The target was an RHS repeat protein from Serratia rubidaea, possibly just one domain of it, with this sequence: MIDENGAQWRMAYDVRGNLLSQRDPTGVTRRYRYDATGLPEEYLGADGERQTLEYDRYGFPRRVTSNQSGTLQLRFDVRGNLRLKTDALGQQTRYEYDAKDRLTAQLSATGAQVAIDYDREDQPL

The starting binder was a nanobody (VHH), with this sequence: QVQLVESGGGLVQAGDSLRLACAASGIDFRRSSMGWFRQAPGKEREYIARIIIGIDLTYYADSVKGRYTISRDNAKNTAYLQMNSLKPEDTANYYCAAKRNWFFPFEEEDIDYWGQGTQVTVSS

A model of the two together, with the target as the first chain:
Amino acid sequence: MIDENGAQWRMAYDVRGNLLSQRDPTGVTRRYRYDATGLPEEYLGADGERQTLEYDRYGFPRRVTSNQSGTLQLRFDVRGNLRLKTDALGQQTRYEYDAKDRLTAQLSATGAQVAIDYDREDQPL
Amino acid sequence: QVQLVESGGGLVQAGDSLRLACAASGIDFRRSSMGWFRQAPGKEREYIARIIIGIDLTYYADSVKGRYTISRDNAKNTAYLQMNSLKPEDTANYYCAAKRNWFFPFEEEDIDYWGQGTQVTVSS
Repeated sequence: MIDENGAQWRMAYDVRGNLLSQRDPTGVTRRYRYDATGLPEEYLGADGERQTLEYDRYGFPRRVTSNQSGTLQLRFDVRGNLRLKTDALGQQTRYEYDAKDRLTAQLSATGAQVAIDYDREDQPL
Repeated sequence: QVQLVESGGGLVQAGDSLRLACAASGIDFRRSSMGWFRQAPGKEREYIARIIIGIDLTYYADSVKGRYTISRDNAKNTAYLQMNSLKPEDTANYYCAAKRNWFFPFEEEDIDYWGQGTQVTVSS
């Protein structure tokens, strides 16, 4: 791939078409790895950043680990709604949903609370 | 067909707040990254903020850290940018951006979809 200035980008893909690596014109490379189901499991960034991802049995992310920002823990319900996020400092954010999977509350570790009600047209009030 | 519809821009005074919205259609919102770039007159477009929608993970450029907050509403397929303590230097055309697969880099060259832009003008 050549950008508007004639600089060259270089990509590599696996047999399933997933991007394995991307090299910018300065020679800096990003790399990606995938599990057997095709979900991303590792990213190696241009500045030495490394992220790994783990998934629950339904394929939703449960843990993201970064050498630069620490470990993020996640819990999804079976409908794919994020219910709990625990950041690298152990601070938790909880999320509540109605029967239509709409966010109705978000409670942060600092005690801040956002509550959302919806009208008949599914608009937040 | 994918559309990003931006709103919330306007003219405000220094120190004021604004909230931008970007409503997305035609994409799998929960598997997407969304964010904003801005372009001041005579400047290159610059990255501002990004959210990985499904895991509620946010990132900010240093120039706006502490003043801007990005969030999302999955039910409305909409991302929001709350801009506080606005400065004249924040005057720009603000573009919503989306990346179809959240795992890949959120770089201007790799953005899959762009909004048409909304103008924010901050007077001194």

The site lay largely on the target's strands and the loops joining them. With residues numbered sequentially along each chain, not by an antibody scheme, the nanobody's CDR2 loop met target Pro61, Leu72, Leu74, Phe76, Lys85 and Tyr95. Its CDR3 loop spread over an aromatic and polar stretch that included target Trp9, Gln22, Arg30, Tyr32, Pro40, Tyr43 and Leu53. In CDR1, the binder's own Arg30 hydrogen-bonded to target Gly80 and Asn81, while framework Lys76 reached target Asp122 and Gln123.

All structures and binding outcomes here were predicted by computation, not measured. Each trial changed binder residues in the baseline, meaning the best design up to that point, and was compared with it.

Trial 1, Asp56Leu/Leu57Ile in CDR2, was predicted to destabilize the complex. Asp56 had formed a salt bridge and a backbone hydrogen bond with target Lys85, and had both hydrogen-bonded to and rested against target Tyr95. Leu57 had touched target Leu72. Leucine at 56 could supply neither the charge nor a side-chain hydrogen bond, a plausible cause of the loss, though the change at 57 may also have mattered. The variant could not be placed reliably on the target, so its own contacts were unknown.

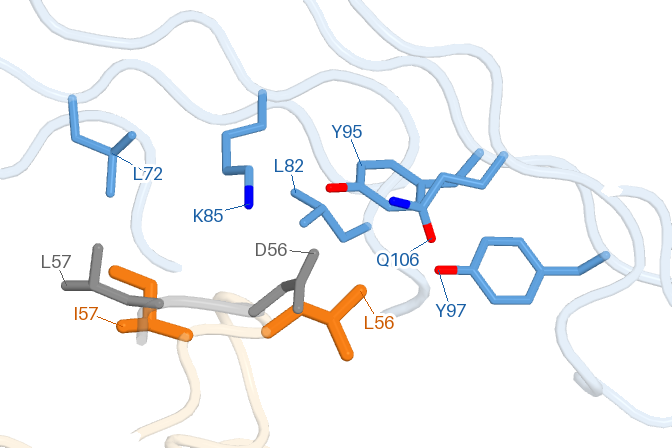
Asp56Leu/Leu57Ile near target Leu72, Lys85 and Tyr95, with old side chains in gray, new ones in orange and target residues in blue. Dashes in these pictures mark polar contacts in a single prediction; the text follows the consensus of the predictions, so the two can differ.

In trial 2, Asp56Gln/Trp102Phe underperformed in silico. Glutamine kept position 56 polar, but it was longer than aspartate and had no charge to pair with target Lys85. In CDR3, phenylalanine offered a smaller ring than the tryptophan that had lain against target Leu53 and Pro61. No dependable binding arrangement emerged, and either change could have been responsible.

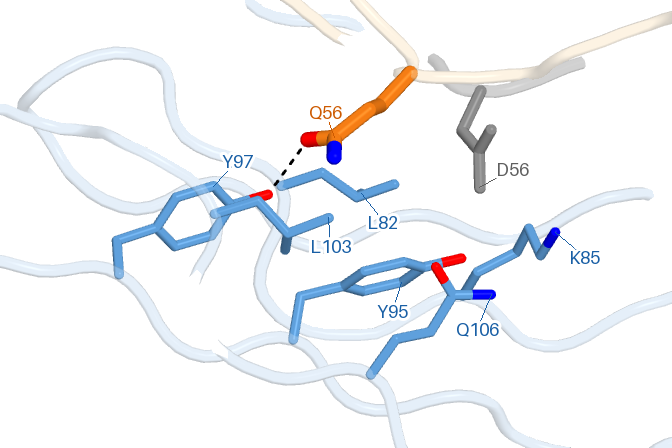
Asp56Gln beside target Leu82, Lys85 and Tyr95.

Trial 3 made the single change Ile55Tyr, a predicted loss. Ile55 had nestled among target Pro61, Leu74 and Phe76, a nonpolar patch well suited to a compact hydrocarbon side chain. Tyrosine brought a long, rigid ring and a hydroxyl that would need a polar partner if buried. Poor fit was a reasonable inference, although the modelled complex was too uncertain to show a clash.

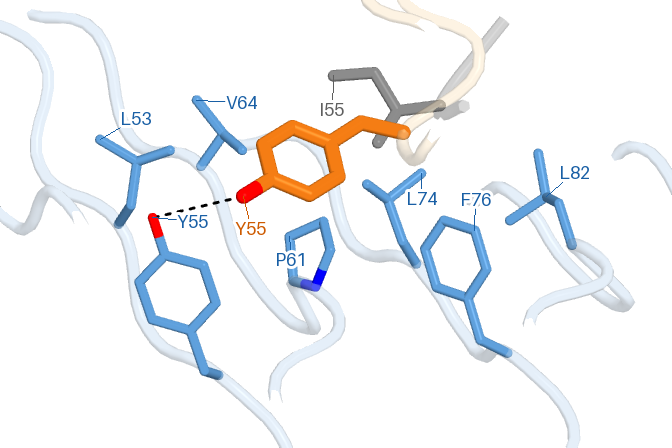
Ile55Tyr among target Pro61, Leu74 and Phe76.

Ile55Val/Asp56Gly/Leu57Phe, in trial 4, also underperformed in silico. Valine shortened the side chain facing target Pro61, Leu74 and Phe76, and phenylalanine enlarged the one facing target Leu72. Between them, glycine removed the carboxylate that had paired with target Lys85 and probably made the loop more flexible. With three neighbors altered and no trustworthy structure, the loss could not be assigned to any one of them.

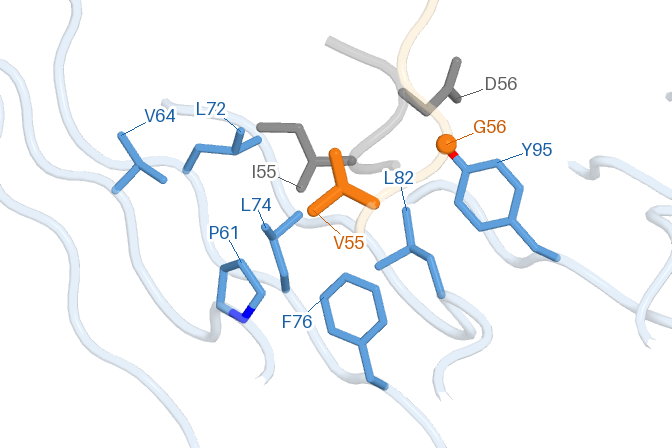
Ile55Val/Asp56Gly near target Pro61, Leu74, Phe76 and Tyr95.

Trial 5, Asp56Thr alone, was predicted to destabilize the complex. Threonine was small and able to hydrogen-bond, yet the variant found no convincing position on the target. Because this change stood alone, it suggested that polarity was not enough beside target Lys85 and Tyr95, and that aspartate's charge or shape mattered. The same reading fitted the leucine, glutamine and glycine variants.

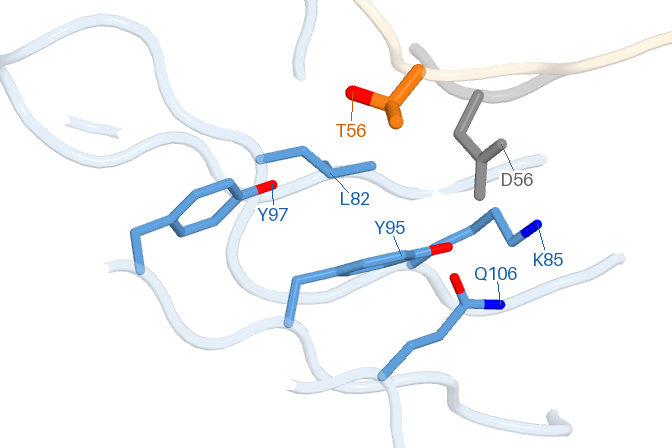
Asp56Thr next to target Lys85 and Tyr95.

Another predicted loss came from Ile55Leu/Asp56Pro in trial 6. Leucine preserved the size and nonpolar character of Ile55, but presented differently placed branches to target Pro61, Leu74 and Phe76. Proline removed both the negative charge and the backbone NH at 56, and restricted the loop's shape just where its backbone had bonded to target Lys85. The binding geometry was left unresolved, and leucine could not be judged separately.

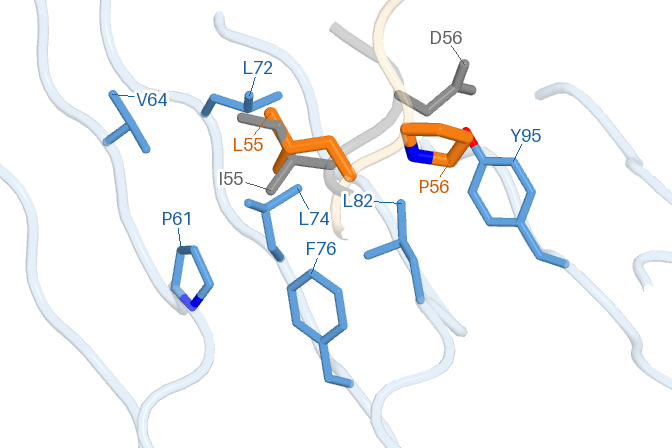
Ile55Leu/Asp56Pro near target Pro61, Leu74, Phe76 and Tyr95.

Trial 7 changed CDR3 with Phe103Tyr/Pro105Leu, and the pair underperformed in silico. Phe103 had been broadly engaged, touching target Tyr32, Pro40, Glu42, Tyr43 and Leu53, while Pro105 had sat against target Arg30 and Tyr32. The variant added a hydroxyl to a closely surrounded ring and gave up a proline that may have held the loop in shape. Its placement was too doubtful to reveal which mattered.

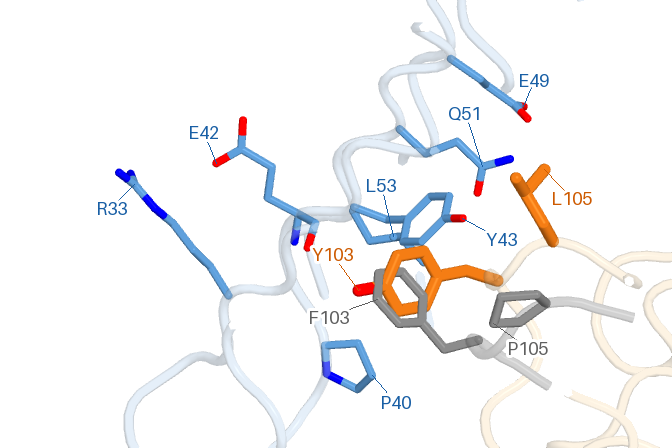
Phe103Tyr/Pro105Leu near target Pro40, Glu42, Tyr43 and Leu53.

In trial 8, Phe103Leu/Phe104Pro/Pro105Met was predicted to destabilize the complex. All three original residues had contacted target Tyr32. Their replacements were still hydrophobic, but both aromatic rings were gone and the proline had moved one place along the chain. No credible arrangement was found, which suggested that this surface needed a particular shape as well as nonpolar side chains.

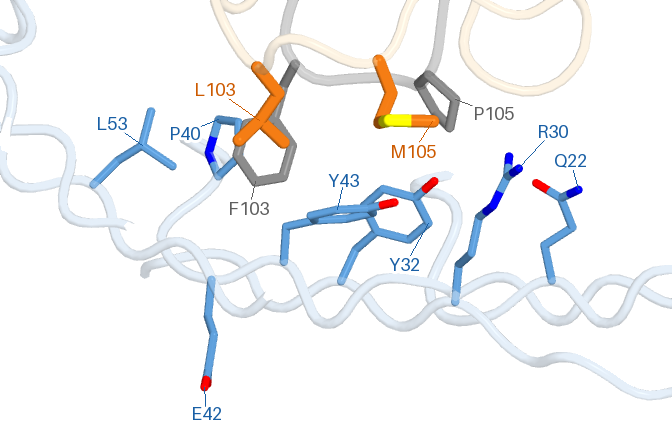
Phe103Leu/Pro105Met near target Arg30, Tyr32, Pro40 and Tyr43.

Trial 9 made Phe103Tyr by itself and gave a predicted loss. One added hydroxyl was therefore enough to leave the complex poorly defined, even with Pro105 intact. The space around target Tyr32, Pro40, Tyr43 and Leu53 may have lacked room for that group or a suitable partner for it. The starting design remained the baseline.

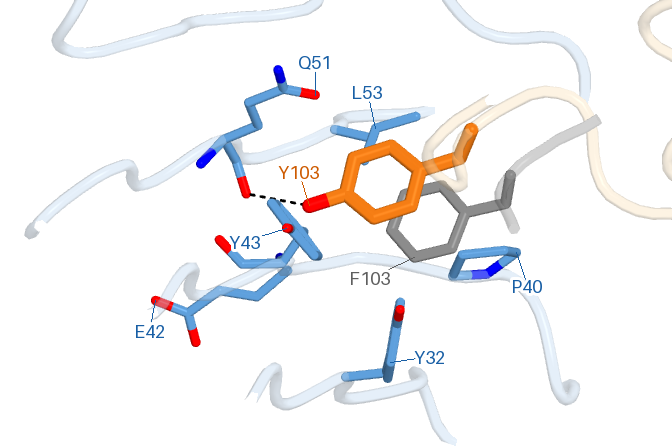
Phe103Tyr among target Tyr32, Pro40, Tyr43 and Leu53.

Phe104Tyr/Asp110Phe, in trial 10, outperformed the baseline in silico. Phe104 had touched only target Tyr32, whereas Tyr104 kept that contact, reached target Leu19 and hydrogen-bonded to target Tyr34. The substitution that had been costly at 103 thus found a polar partner at 104. At 110, aspartate's hydrogen bond to target Gln22 gave way to a ring lying against target Met1, Trp9, Met11 and Gln22, where methionine and tryptophan offered good nonpolar company. Elsewhere, binder Ile55 lost touch with target Pro61. Either change could have supplied the gain, and both entered the new baseline.

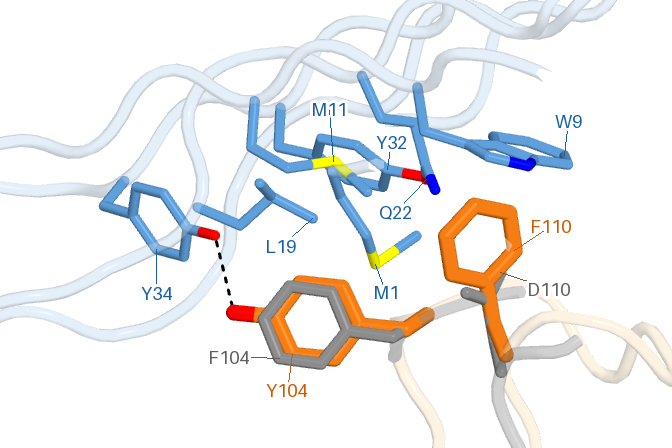
Phe104Tyr/Asp110Phe with target Trp9, Met11, Leu19, Gln22, Tyr32 and Tyr34.

Trial 11, Tyr104Arg, produced a large predicted loss. It removed the ring that had met target Leu19 and Tyr32, along with the hydroxyl bonded to target Tyr34, and put a flexible, positively charged side chain in their place. The variant had no reliable position on the target. The result showed that arginine fared badly in this particular design, without establishing why.

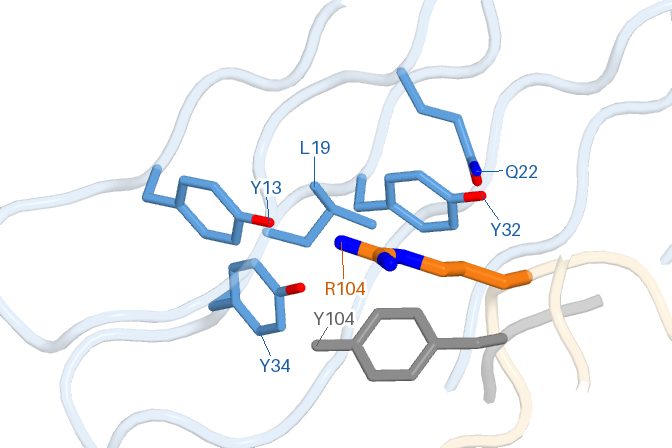
Tyr104Arg, with the variant laid onto the earlier design's pose, near target Leu19, Tyr32 and Tyr34.

In trial 12, Gly54Leu/Tyr104Arg/Phe110Asp was predicted to stabilize the complex. Gly54 in CDR2 had only grazed target Phe76 and Leu82, while Leu54 settled against target Pro61 and Phe76, adding nonpolar bulk where there had been no side chain. Arg104 lay along target Leu19 and Tyr32, as its long hydrocarbon stem allowed, but lacked the bond to target Tyr34. The restored Asp110 gave up phenylalanine's packing and regained its hydrogen bond to target Gln22.

Since arginine alone had been so costly, its effect evidently depended on the accompanying changes. Leu54 may have anchored the complex, or Asp110 may have balanced the added positive charge, but the trial could not separate these possibilities. All three changes were carried forward.

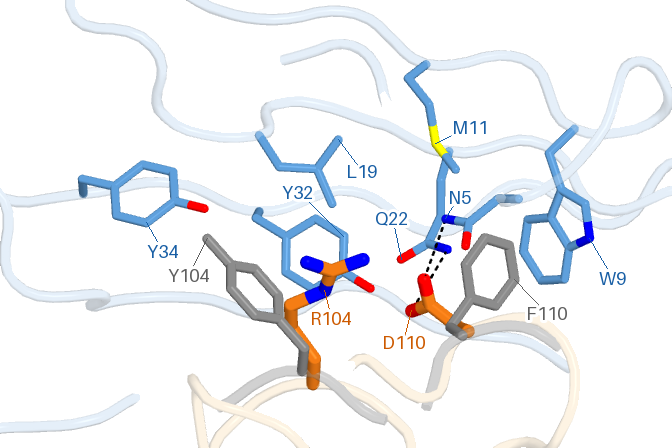
Tyr104Arg/Phe110Asp with target Trp9, Leu19, Gln22 and Tyr32.

Leu54Ile/Asp56Phe/Arg104Tyr, in trial 13, underperformed in silico by a wide margin. Isoleucine moved the branch point of the side chain facing target Pro61 and Phe76, and phenylalanine replaced the aspartate that had been hydrogen-bonded to target Lys85 and Tyr95. Tyrosine at 104 had already been accommodated in trial 10, whereas every variant lacking Asp56 had lost ground. Position 56 was thus the likeliest culprit, though the changes were not separated and the structure was uncertain.

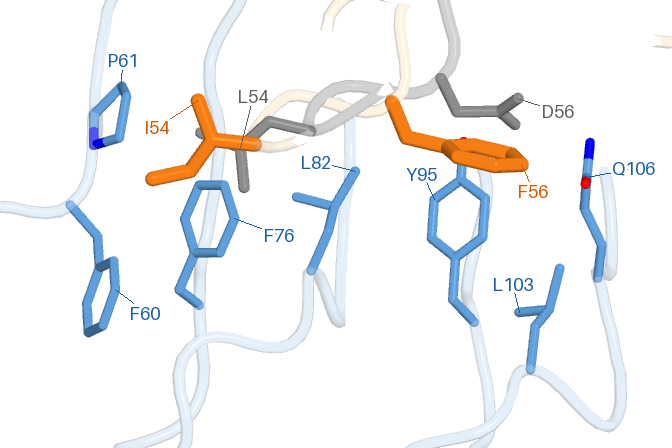
Leu54Ile/Asp56Phe near target Pro61, Phe76 and Tyr95.

Trial 14, Leu54Arg, was predicted to destabilize the complex severely. Leucine's partners, target Pro61 and Phe76, were nonpolar and offered no opposite charge to an arginine. Burying a long, charged side chain there probably cost more than any packing could repay, although no dependable model was available to confirm it.

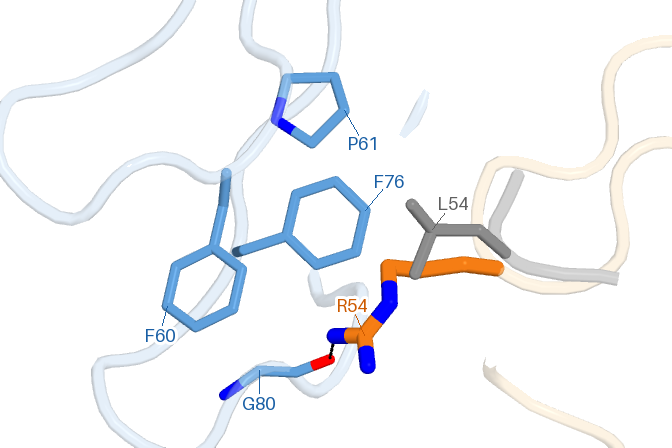
Leu54Arg beside target Phe60, Pro61 and Phe76.

A large predicted loss followed Arg30Asn/Phe103Leu/Glu107Leu in trial 15. Binder Arg30 had hydrogen-bonded to the backbone of target Gly80, which the shorter asparagine might not reach. Phe103 had by then been lying against target Tyr32, Tyr34 and Pro40, and leucine lacked its flat ring. Glu107 had formed a salt bridge with target Arg30, which leucine could not do. Three separate contacts were disturbed together, and the unresolved complex gave no way to divide the blame.

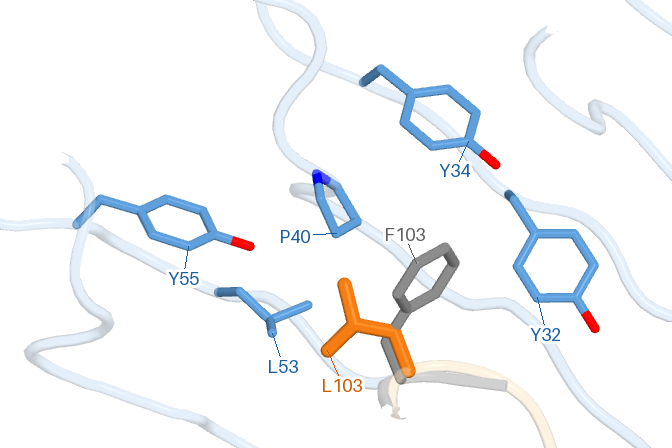
Phe103Leu, with the variant laid onto the earlier design's pose, near target Tyr32, Tyr34 and Pro40.

Trial 16, Lys99Ser in CDR3, gave a predicted gain. Neither lysine nor serine made steady contact with the target, so direct contacts did not explain it. Elsewhere in the loop, binder Glu109 and Asp110 both gained salt bridges to target Arg30, while Glu107 lost its own. Removing a positive charge may have freed these acidic residues or let the loop settle differently. Ser99 was kept.

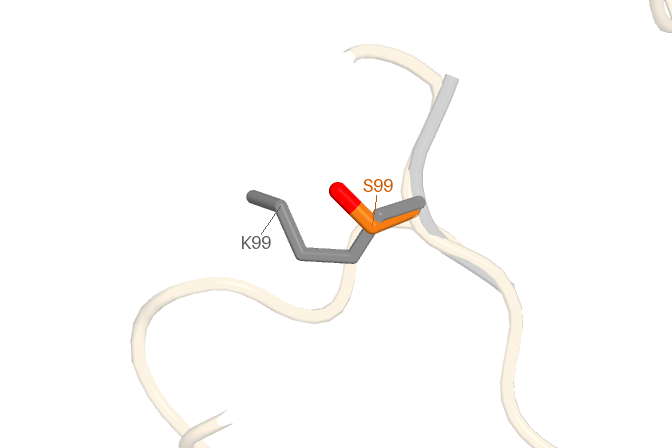
Lys99Ser, with no target residue close enough to be drawn.

That variant was the best design overall. It differed from the start by Gly54Leu/Lys99Ser/Phe104Arg and far outperformed it in silico, although its predicted interface was only moderately confident. Its sequence was: QVQLVESGGGLVQAGDSLRLACAASGIDFRRSSMGWFRQAPGKEREYIARIIILIDLTYYADSVKGRYTISRDNAKNTAYLQMNSLKPEDTANYYCAASRNWFRPFEEEDIDYWGQGTQVTVSS

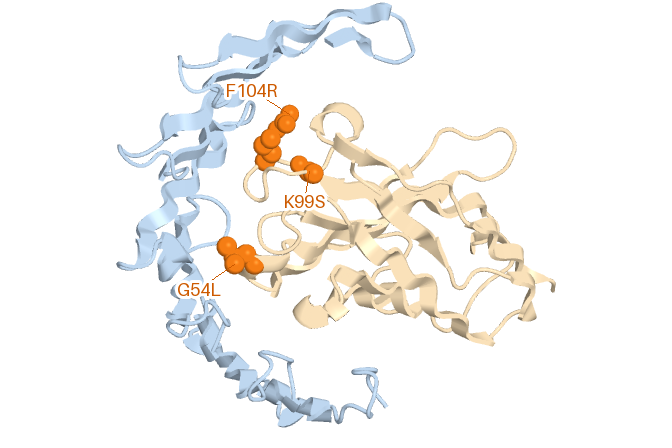
The whole final complex, with the target in pale blue, the binder in pale orange and the side chains that differ from the start as orange spheres.

Taken together, the predictions favored a binder that gripped this target with both CDR2 and CDR3. In CDR2 they favored aliphatic side chains, Leu54 and Ile55, on the patch formed by target Pro61, Leu74 and Phe76, followed by Asp56 to engage target Lys85 and Tyr95. In CDR3 they favored phenylalanine at 103 against target Tyr32, Tyr34 and Pro40, with the acidic Glu109 and Asp110 near target Arg30 and a small, neutral serine at 99. Binder Arg30, Trp102 and Pro105 also contacted the target, but were never changed alone.

Position 104 accepted tyrosine or arginine against target Leu19 and Tyr32, depending on the rest of the design, and 110 accepted either aspartate or phenylalanine. The final model still placed like charges close together, binder Arg104 near target Arg30 and binder Glu108 near target Glu4, so neither position should be assumed ideal. The predictions argued most clearly against arginine at 54, tyrosine at 55, replacing the aspartate at 56, and adding even a hydroxyl to the ring at 103.